# Side-chain requirements of a minibinder against an ACB domain

The binding site on this ACB domain-containing protein from Bilateria posed a problem of mixed chemistry. Its helices displayed aromatic and aliphatic side chains alongside charged ones, so a binder had to cover nonpolar surface without stranding polar groups away from water. All structures and outcomes here were computed rather than measured, so every effect on binding is a prediction.

Target sequence: MLMFYSYYKQATLGPCNIPRPSGFWDTRGKAKWDAWSSLGNMTKEEAMKNYVEDIQLVSPFREN

Starting sequence of the 86-residue minibinder: SPIMNLEQLQFALIIVGGALLLIALKYMKSKDPKKRRKLAEAEKLLAKAPVLMDKVFPGPISGESDAELLKEIEALSAEVKALEAQ

This is the structural model for those sequences.
Amino acid sequence: MLMFYSYYKQATLGPCNIPRPSGFWDTRGKAKWDAWSSLGNMTKEEAMKNYVEDIQLVSPFREN
Amino acid sequence: SPIMNLEQLQFALIIVGGALLLIALKYMKSKDPKKRRKLAEAEKLLAKAPVLMDKVFPGPISGESDAELLKEIEALSAEVKALEAQ
């Protein structure tokens, strides 16, 4: 699920350019930052494509 | 107790975001002025969603209820459907 968060942030805002959250107990903020930062310099177009392609992996609806 | 769970909210937002990103991908290289305008509208809606993505992933920490988050997602979905109908 954080994979979609990361691709969406990269597609809309570009590469991660904020510091990692420093709060000791802020595990959710750290997980979000790590996911977004892991994409590095992936282009907005690549992030859009990766997002859309990965929807197939998590769709709860069946195509019969 | 809540009927809707966090995973359902996340999935709904993923689908709405995907619809907007599909529009962006489809028209990002078009030179047609009508398609360029539709792309610009999709980009405006995409800019609203990062805040909502931050609220829903990996889950809300604040006191905002799942019902309020769903309402925000549904409002965005309605704007996307209106854009698709243009």

Each round was built on, and compared with, the best design so far, called the template. Target residues are labelled as such, and all others belong to the binder.

## The helical faces and their margins

Round 1 put aspartate in place of Ile15, a first-helix residue that only grazed target Ile55. The predicted effect was positive, and the variant became the template. Asp15 formed a salt bridge with target Arg62, while Phe57 gained a backbone hydrogen bond to target Arg28. An underused hydrophobic group had probably given way to a useful charge pair.

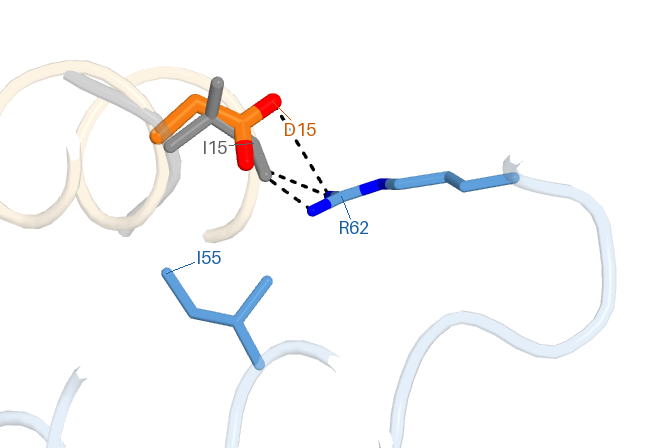
Aspartate (orange) in place of Ile15 (gray), with target Ile55 and Arg62 (blue). These views use one predicted model apiece and draw its polar contacts as dashes; the description keeps to bonds found in a majority of the models.

Round 2 tested valine in place of Lys44, which lay in the second helix without lasting target contact. The variant scored level with the template and was set aside. Valine did not engage the target either, and a new contact between Leu21 and target Tyr8 brought no evident benefit.

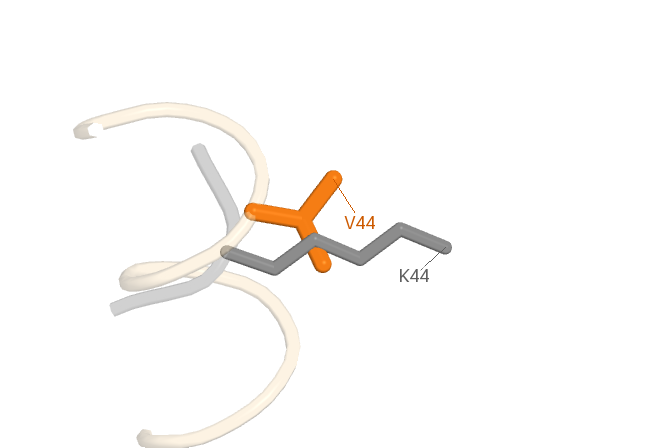
Valine in place of Lys44, with no target residue near enough to draw.

Round 3 placed glutamate in place of Asp54. This second-helix residue hydrogen-bonded to target Tyr5, formed salt bridges with target Lys9 and Lys32, and made a backbone hydrogen bond with the latter. The predicted effect was neutral, so aspartate stayed. Glutamate preserved these interactions, adding packing against target Tyr5 and a backbone hydrogen bond to target Arg28. The site apparently accepted a carboxylate at either length.

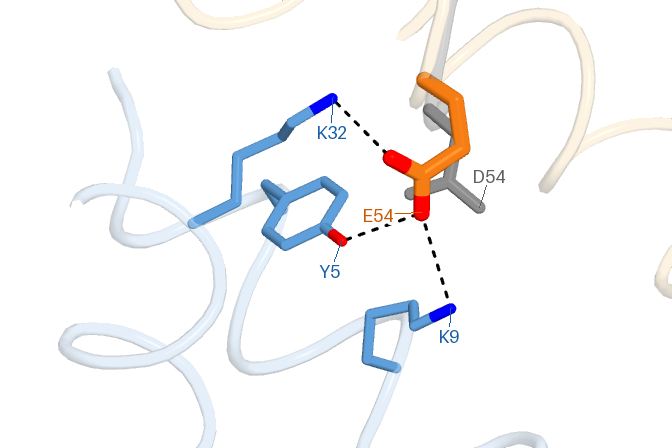
Glutamate in place of Asp54, with target Tyr5, Lys9 and Lys32.

In round 4, leucine stood in place of Gln10, which rested against target Met1 from the first helix. The design scored about the same and was not kept. Leucine made the same contact, while Leu21 lost its packing against target Met48. Extra hydrophobicity at position 10 seemed to offer little.

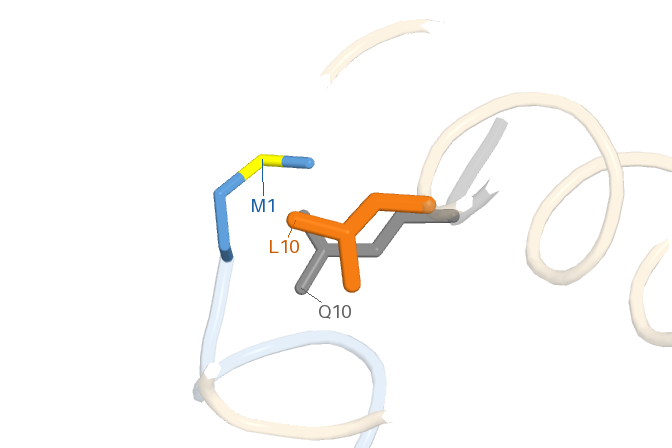
Leucine in place of Gln10, beside target Met1.

Round 5 combined proline in place of Asp15, the partner of target Arg62, with glycine in place of Leu21, which lay against target Met48 and Tyr51. The variant scored far below the template and was discarded. Pro15 had no stable contact, and Gly21 merely brushed target Met48 and Val52. Ile14, Ala24 and Leu46 also lost packing, although Pro50 and Phe57 gained contacts. Both substitutions removed interactions and could have destabilized the first helix, so neither could be blamed alone.

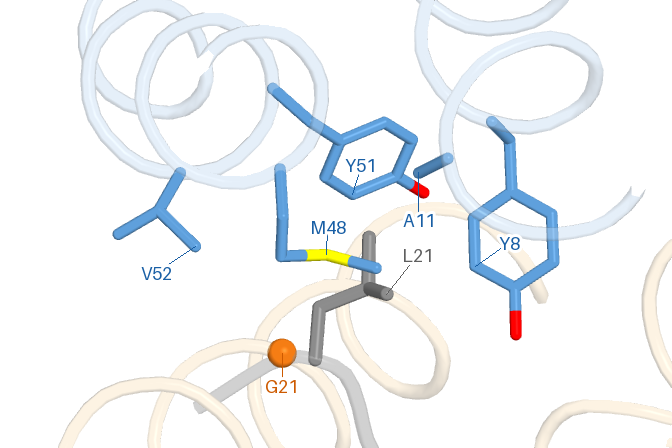
Glycine in place of Leu21, with target Tyr8, Ala11, Met48, Tyr51 and Val52.

Round 6 introduced tyrosine in place of Phe11, whose ring reached from the first helix to target Met1, Val58 and Arg62. The prediction was essentially unchanged, and phenylalanine remained. Tyrosine touched the same residues, suggesting that its hydroxyl added little to the ring.

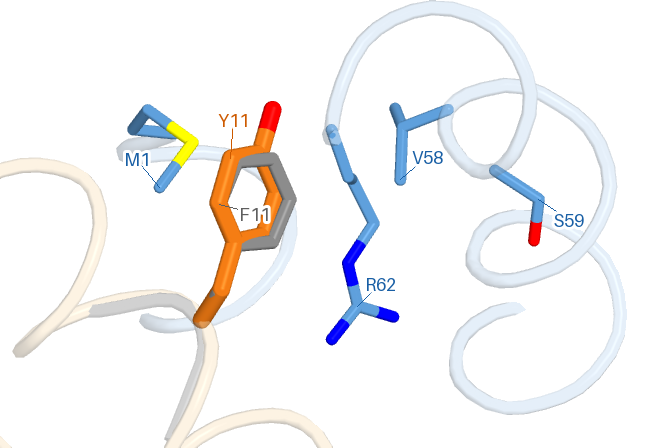
Tyrosine in place of Phe11, with target Met1, Val58, Ser59 and Arg62.

Round 7 put histidine in place of Leu13, a first-helix residue in marginal contact with target Tyr51. The predicted effect was negative, and leucine was retained. Histidine touched that tyrosine just as lightly. Farther away, Pro58 lost target Leu2, and the backbone hydrogen bond of Phe57 moved from target Arg28 to target Lys32. The local contacts did not explain the decline.

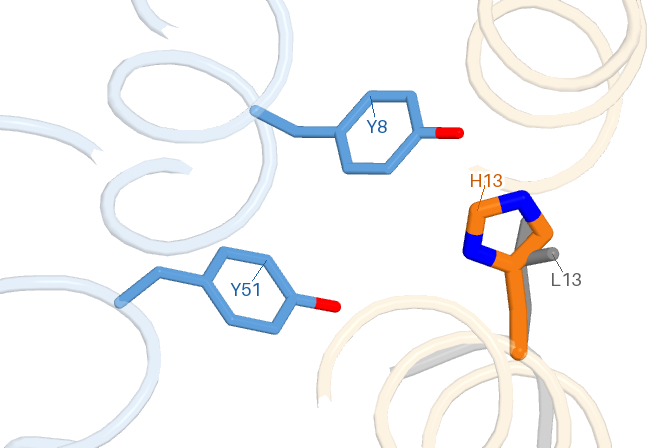
Histidine in place of Leu13, with target Tyr8 and Tyr51.

Round 8 tried proline in place of Leu25, which covered target Met48 and Lys49 late in the first helix. This design scored below the template and was dropped. Proline kept only target Met48, while Ala24 lost that residue and Met28 lost target Glu45. New contacts at Leu21 and Lys55 did not compensate. Lacking an amide hydrogen, proline probably distorted the end of the helix.

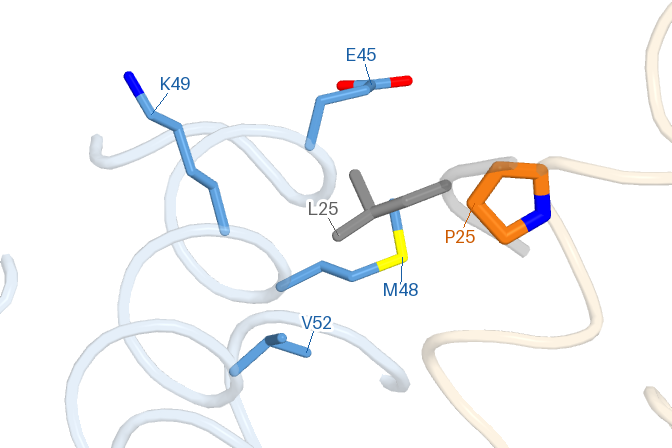
Proline in place of Leu25, with target Glu45, Met48, Lys49 and Val52.

Round 9 examined alanine in place of Glu74, a third-helix residue with no persistent target contact. The predicted effect was neutral, and the template stood. Alanine likewise made no contact, as expected for a position away from the interface.

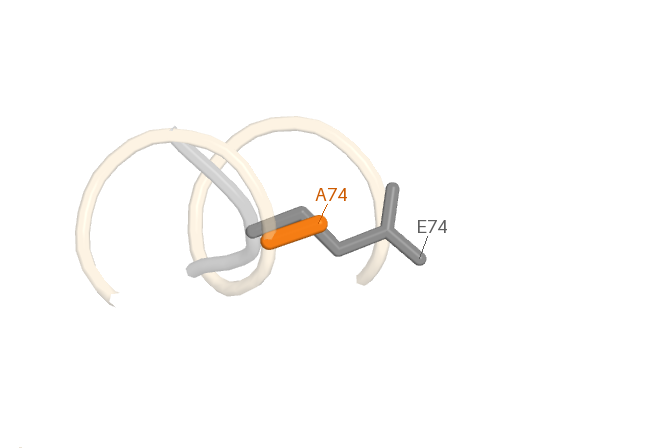
Alanine in place of Glu74, with no target residue within drawing range.

Round 10 paired isoleucine in place of Leu22, which met target Val52 from the first helix, with threonine in place of Lys29, a loop residue then skimming target Glu45. The pair scored on a par with the template and was not adopted. Ile22 preserved the packing, and Thr29 had no steady partner. A conservative exchange and the loss of a faint contact apparently cost little.

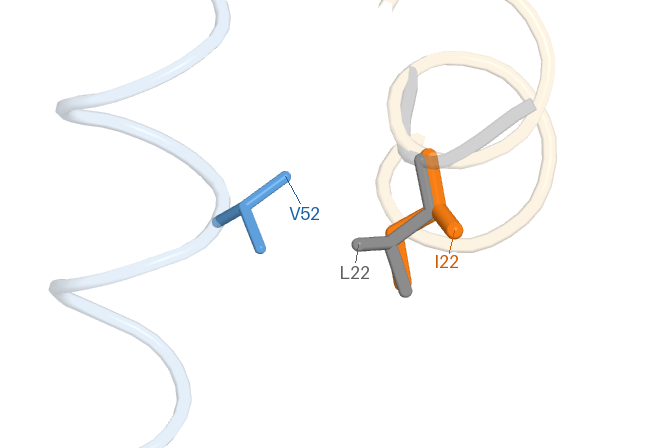
Isoleucine in place of Leu22, beside target Val52.

## The second helix and the loop beyond it

Round 11 put valine in place of Pro60, a loop residue just within reach of target Arg28. No appreciable change was predicted, and proline stayed. Valine made no lasting contact, which suggested that this position contributed little to the interface.

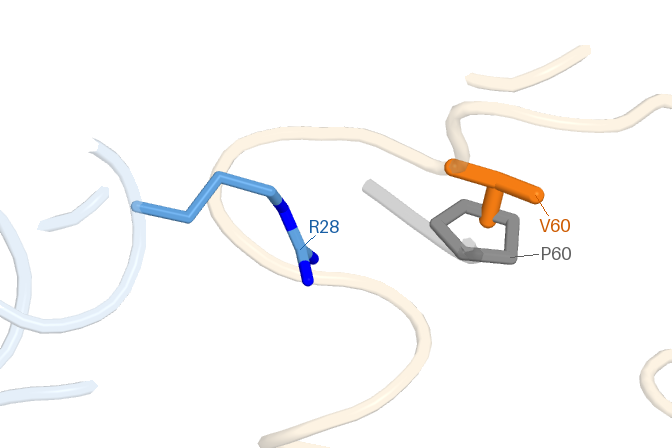
Valine in place of Pro60, near target Arg28.

Round 12 tested lysine in place of Phe57, a loop residue that nestled against target Met1 and Tyr5 and made a backbone hydrogen bond to target Arg28. The predicted effect was negative, so the substitution was rejected. Lysine found no stable partner, Asp54 lost its hydrogen bonds to target Tyr5 and Lys32, and Pro58 parted from target Leu2. The ring had probably seated this segment in a way that a flexible cation near basic target residues could not.

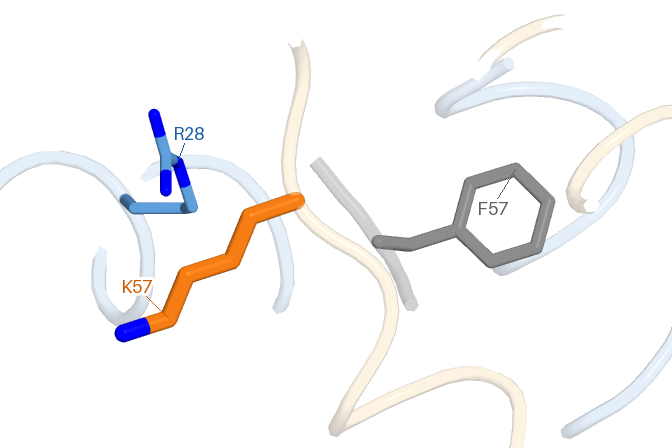
Lysine in place of Phe57, with target Arg28 and the old binder overlaid on the new pose.

Round 13 introduced tyrosine in place of Asp54, the polar partner of target Tyr5, Lys9 and Lys32. The predicted effect was strongly negative, and aspartate was kept. Tyr54 held none of these contacts, Met53 lost target Tyr5, and the backbone hydrogen bond of Phe57 switched from target Arg28 to target Lys32. Since glutamate had been tolerated, the likely cause was the missing negative charge, perhaps compounded by the bulk of the ring.

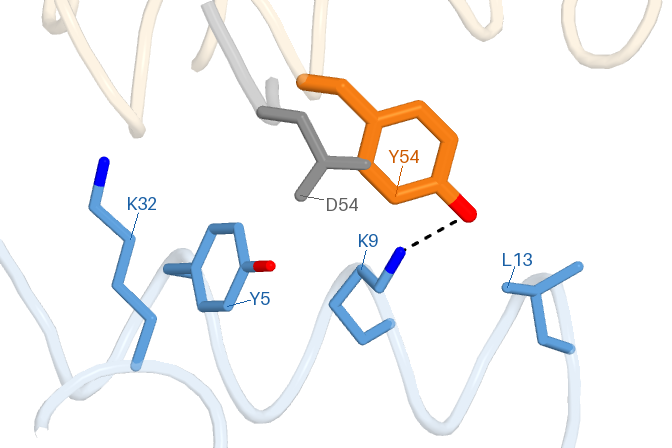
Tyrosine in place of Asp54, with target Tyr5, Lys9, Leu13 and Lys32.

Round 14 combined methionine in place of Leu46 with glutamate in place of Ile61. In the second helix, Leu46 had lain against target Tyr8 and Thr12, with a backbone hydrogen bond to the former, while Ile61 in the loop had grazed target Arg28. The variant scored above the template and replaced it. Met46 kept these interactions except the packing against target Tyr8, which Leu21 now touched. Glu61 lay along target Arg28 and formed a salt bridge with it. Either the repacking or the charge pair could have helped, as neither substitution was tested alone.

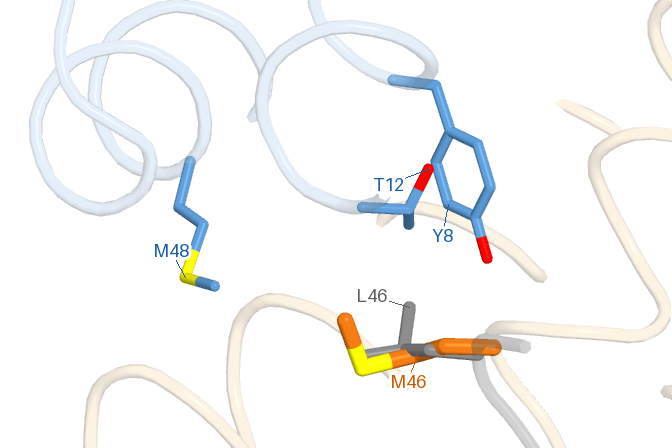
Methionine in place of Leu46, with target Tyr8, Thr12 and Met48.

Round 15 put glutamine in place of Gly59, a loop residue with a backbone hydrogen bond to target Arg28, and tyrosine in place of Glu61, that arginine's charge partner. The design scored level with the template and was not carried forward. Gln59 retained the backbone bond, and Tyr61 kept the packing without the salt bridge. That bridge therefore appeared dispensable, at least in this combination.

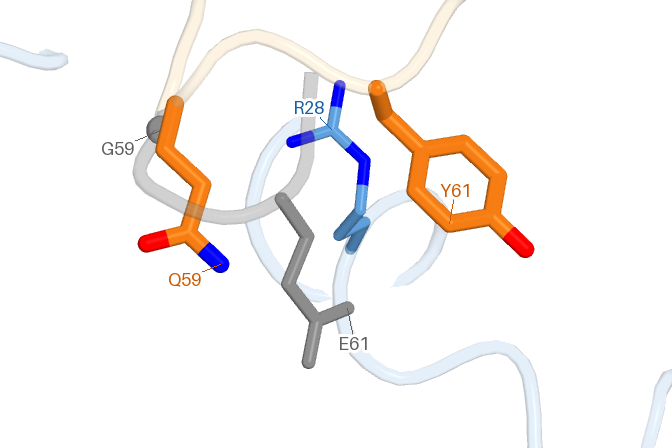
Tyrosine in place of Glu61 and glutamine in place of Gly59, with target Arg28 and the old binder overlaid on the new pose.

Round 16 tried asparagine in place of Pro50, which sat against target Tyr8 from the second helix. The predicted effect was positive, making this the new template. Asn50 kept the packing and added hydrogen bonds to target Lys9 and Thr12, while Lys55 gained a backbone hydrogen bond to target Arg28. The amide probably satisfied polar groups that proline could not, and removing a helical proline may also have eased strain.

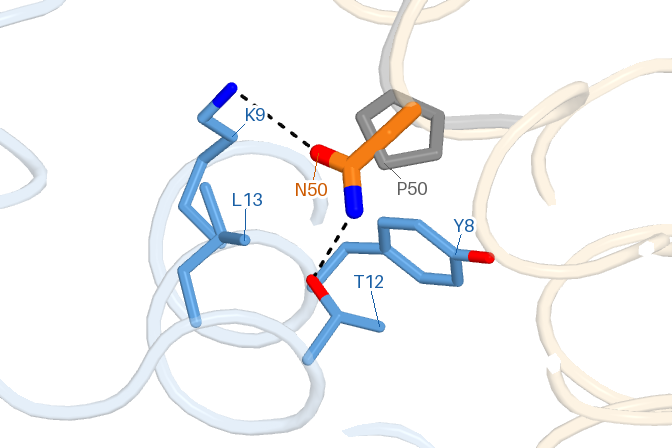
Asparagine in place of Pro50, with target Tyr8, Lys9, Thr12 and Leu13.

## The rim of the interface

Round 17 paired valine in place of Gln10, which touched target Met1, with lysine in place of Glu61, which was salt-bridged to target Arg28. The predicted effect was neutral, and neither was kept. Val10 only brushed the methionine, and Lys61 still lay along the arginine. Phe57 gained target Leu2, but Asp54 lost its salt bridge to target Lys32, and both Asp54 and Lys55 lost backbone bonds to target Arg28. Tolerance of the charge reversal again suggested that position 61 did not require an acid.

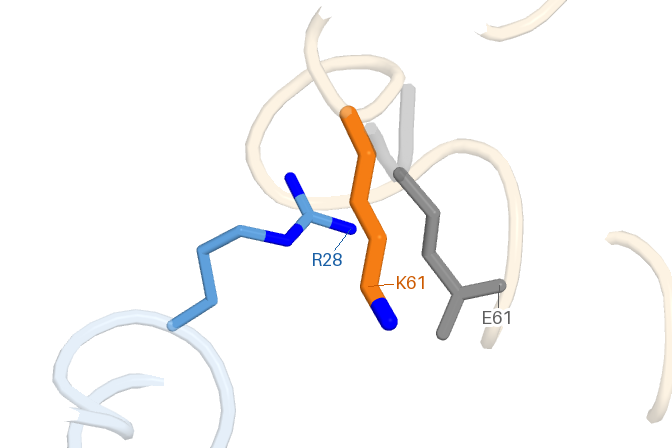
Lysine in place of Glu61, beside target Arg28.

Round 18 put threonine in place of Gln8, a first-helix residue in faint contact with target Asn64, and arginine in place of Met28, a loop residue resting on target Glu45. The variant scored about the same, leaving the template unchanged. Thr8 had no steady contact. Arg28 kept the packing and formed a salt bridge with target Glu45 as Lys29 lost its own, so one charge pair probably just replaced another.

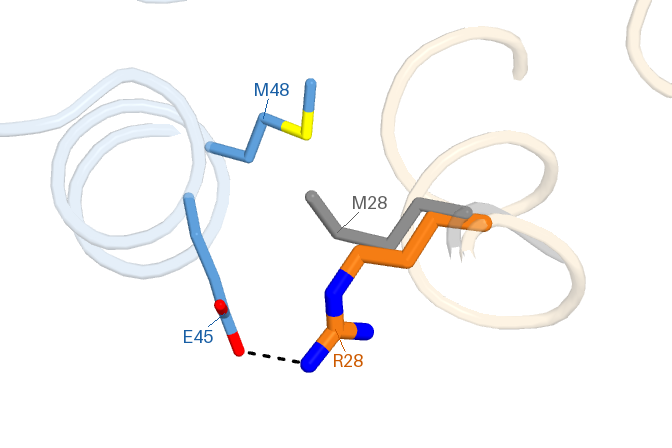
Arginine in place of Met28, with target Glu45 and Met48.

## The interface as a whole

The best design came from round 16 and carried aspartate in place of Ile15, methionine in place of Leu46, asparagine in place of Pro50 and glutamate in place of Ile61. It scored far above the starting design, and its interface was predicted with confidence.

Final sequence: SPIMNLEQLQFALIDVGGALLLIALKYMKSKDPKKRRKLAEAEKLMAKANVLMDKVFPGPESGESDAELLKEIEALSAEVKALEAQ

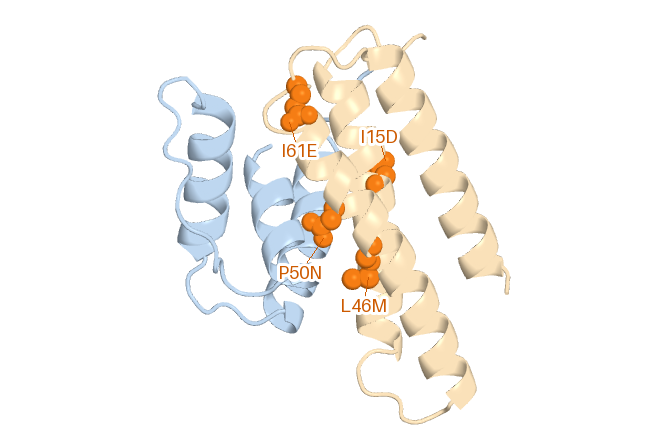
The final complex, with the target in pale blue, the binder in pale orange and side chains differing from the start as orange spheres.

The predictions favored a hydrophobic core bordered by matched polar groups. Phe11, Ile14, Leu21, Leu22, Leu25, Met53 and Phe57 supplied much of the modelled packing, with tyrosine acceptable at position 11 and isoleucine at 22. The preferred polar residues were aspartate at 15 facing target Arg62, asparagine at 50 facing target Lys9 and Thr12, and either acid at 54 among target Tyr5, Lys9 and Lys32. Met46 and Glu61 were favored together, although position 61 also accepted other side chains able to lie along target Arg28.

The predictions argued against histidine at 13, proline at 25, tyrosine at 54, lysine at 57, and proline at 15 combined with glycine at 21. Overall, they favored an unbroken first helix, an aromatic ring at 57, and acids or hydrogen-bonding groups at 15, 50 and 54 to meet the target's basic residues.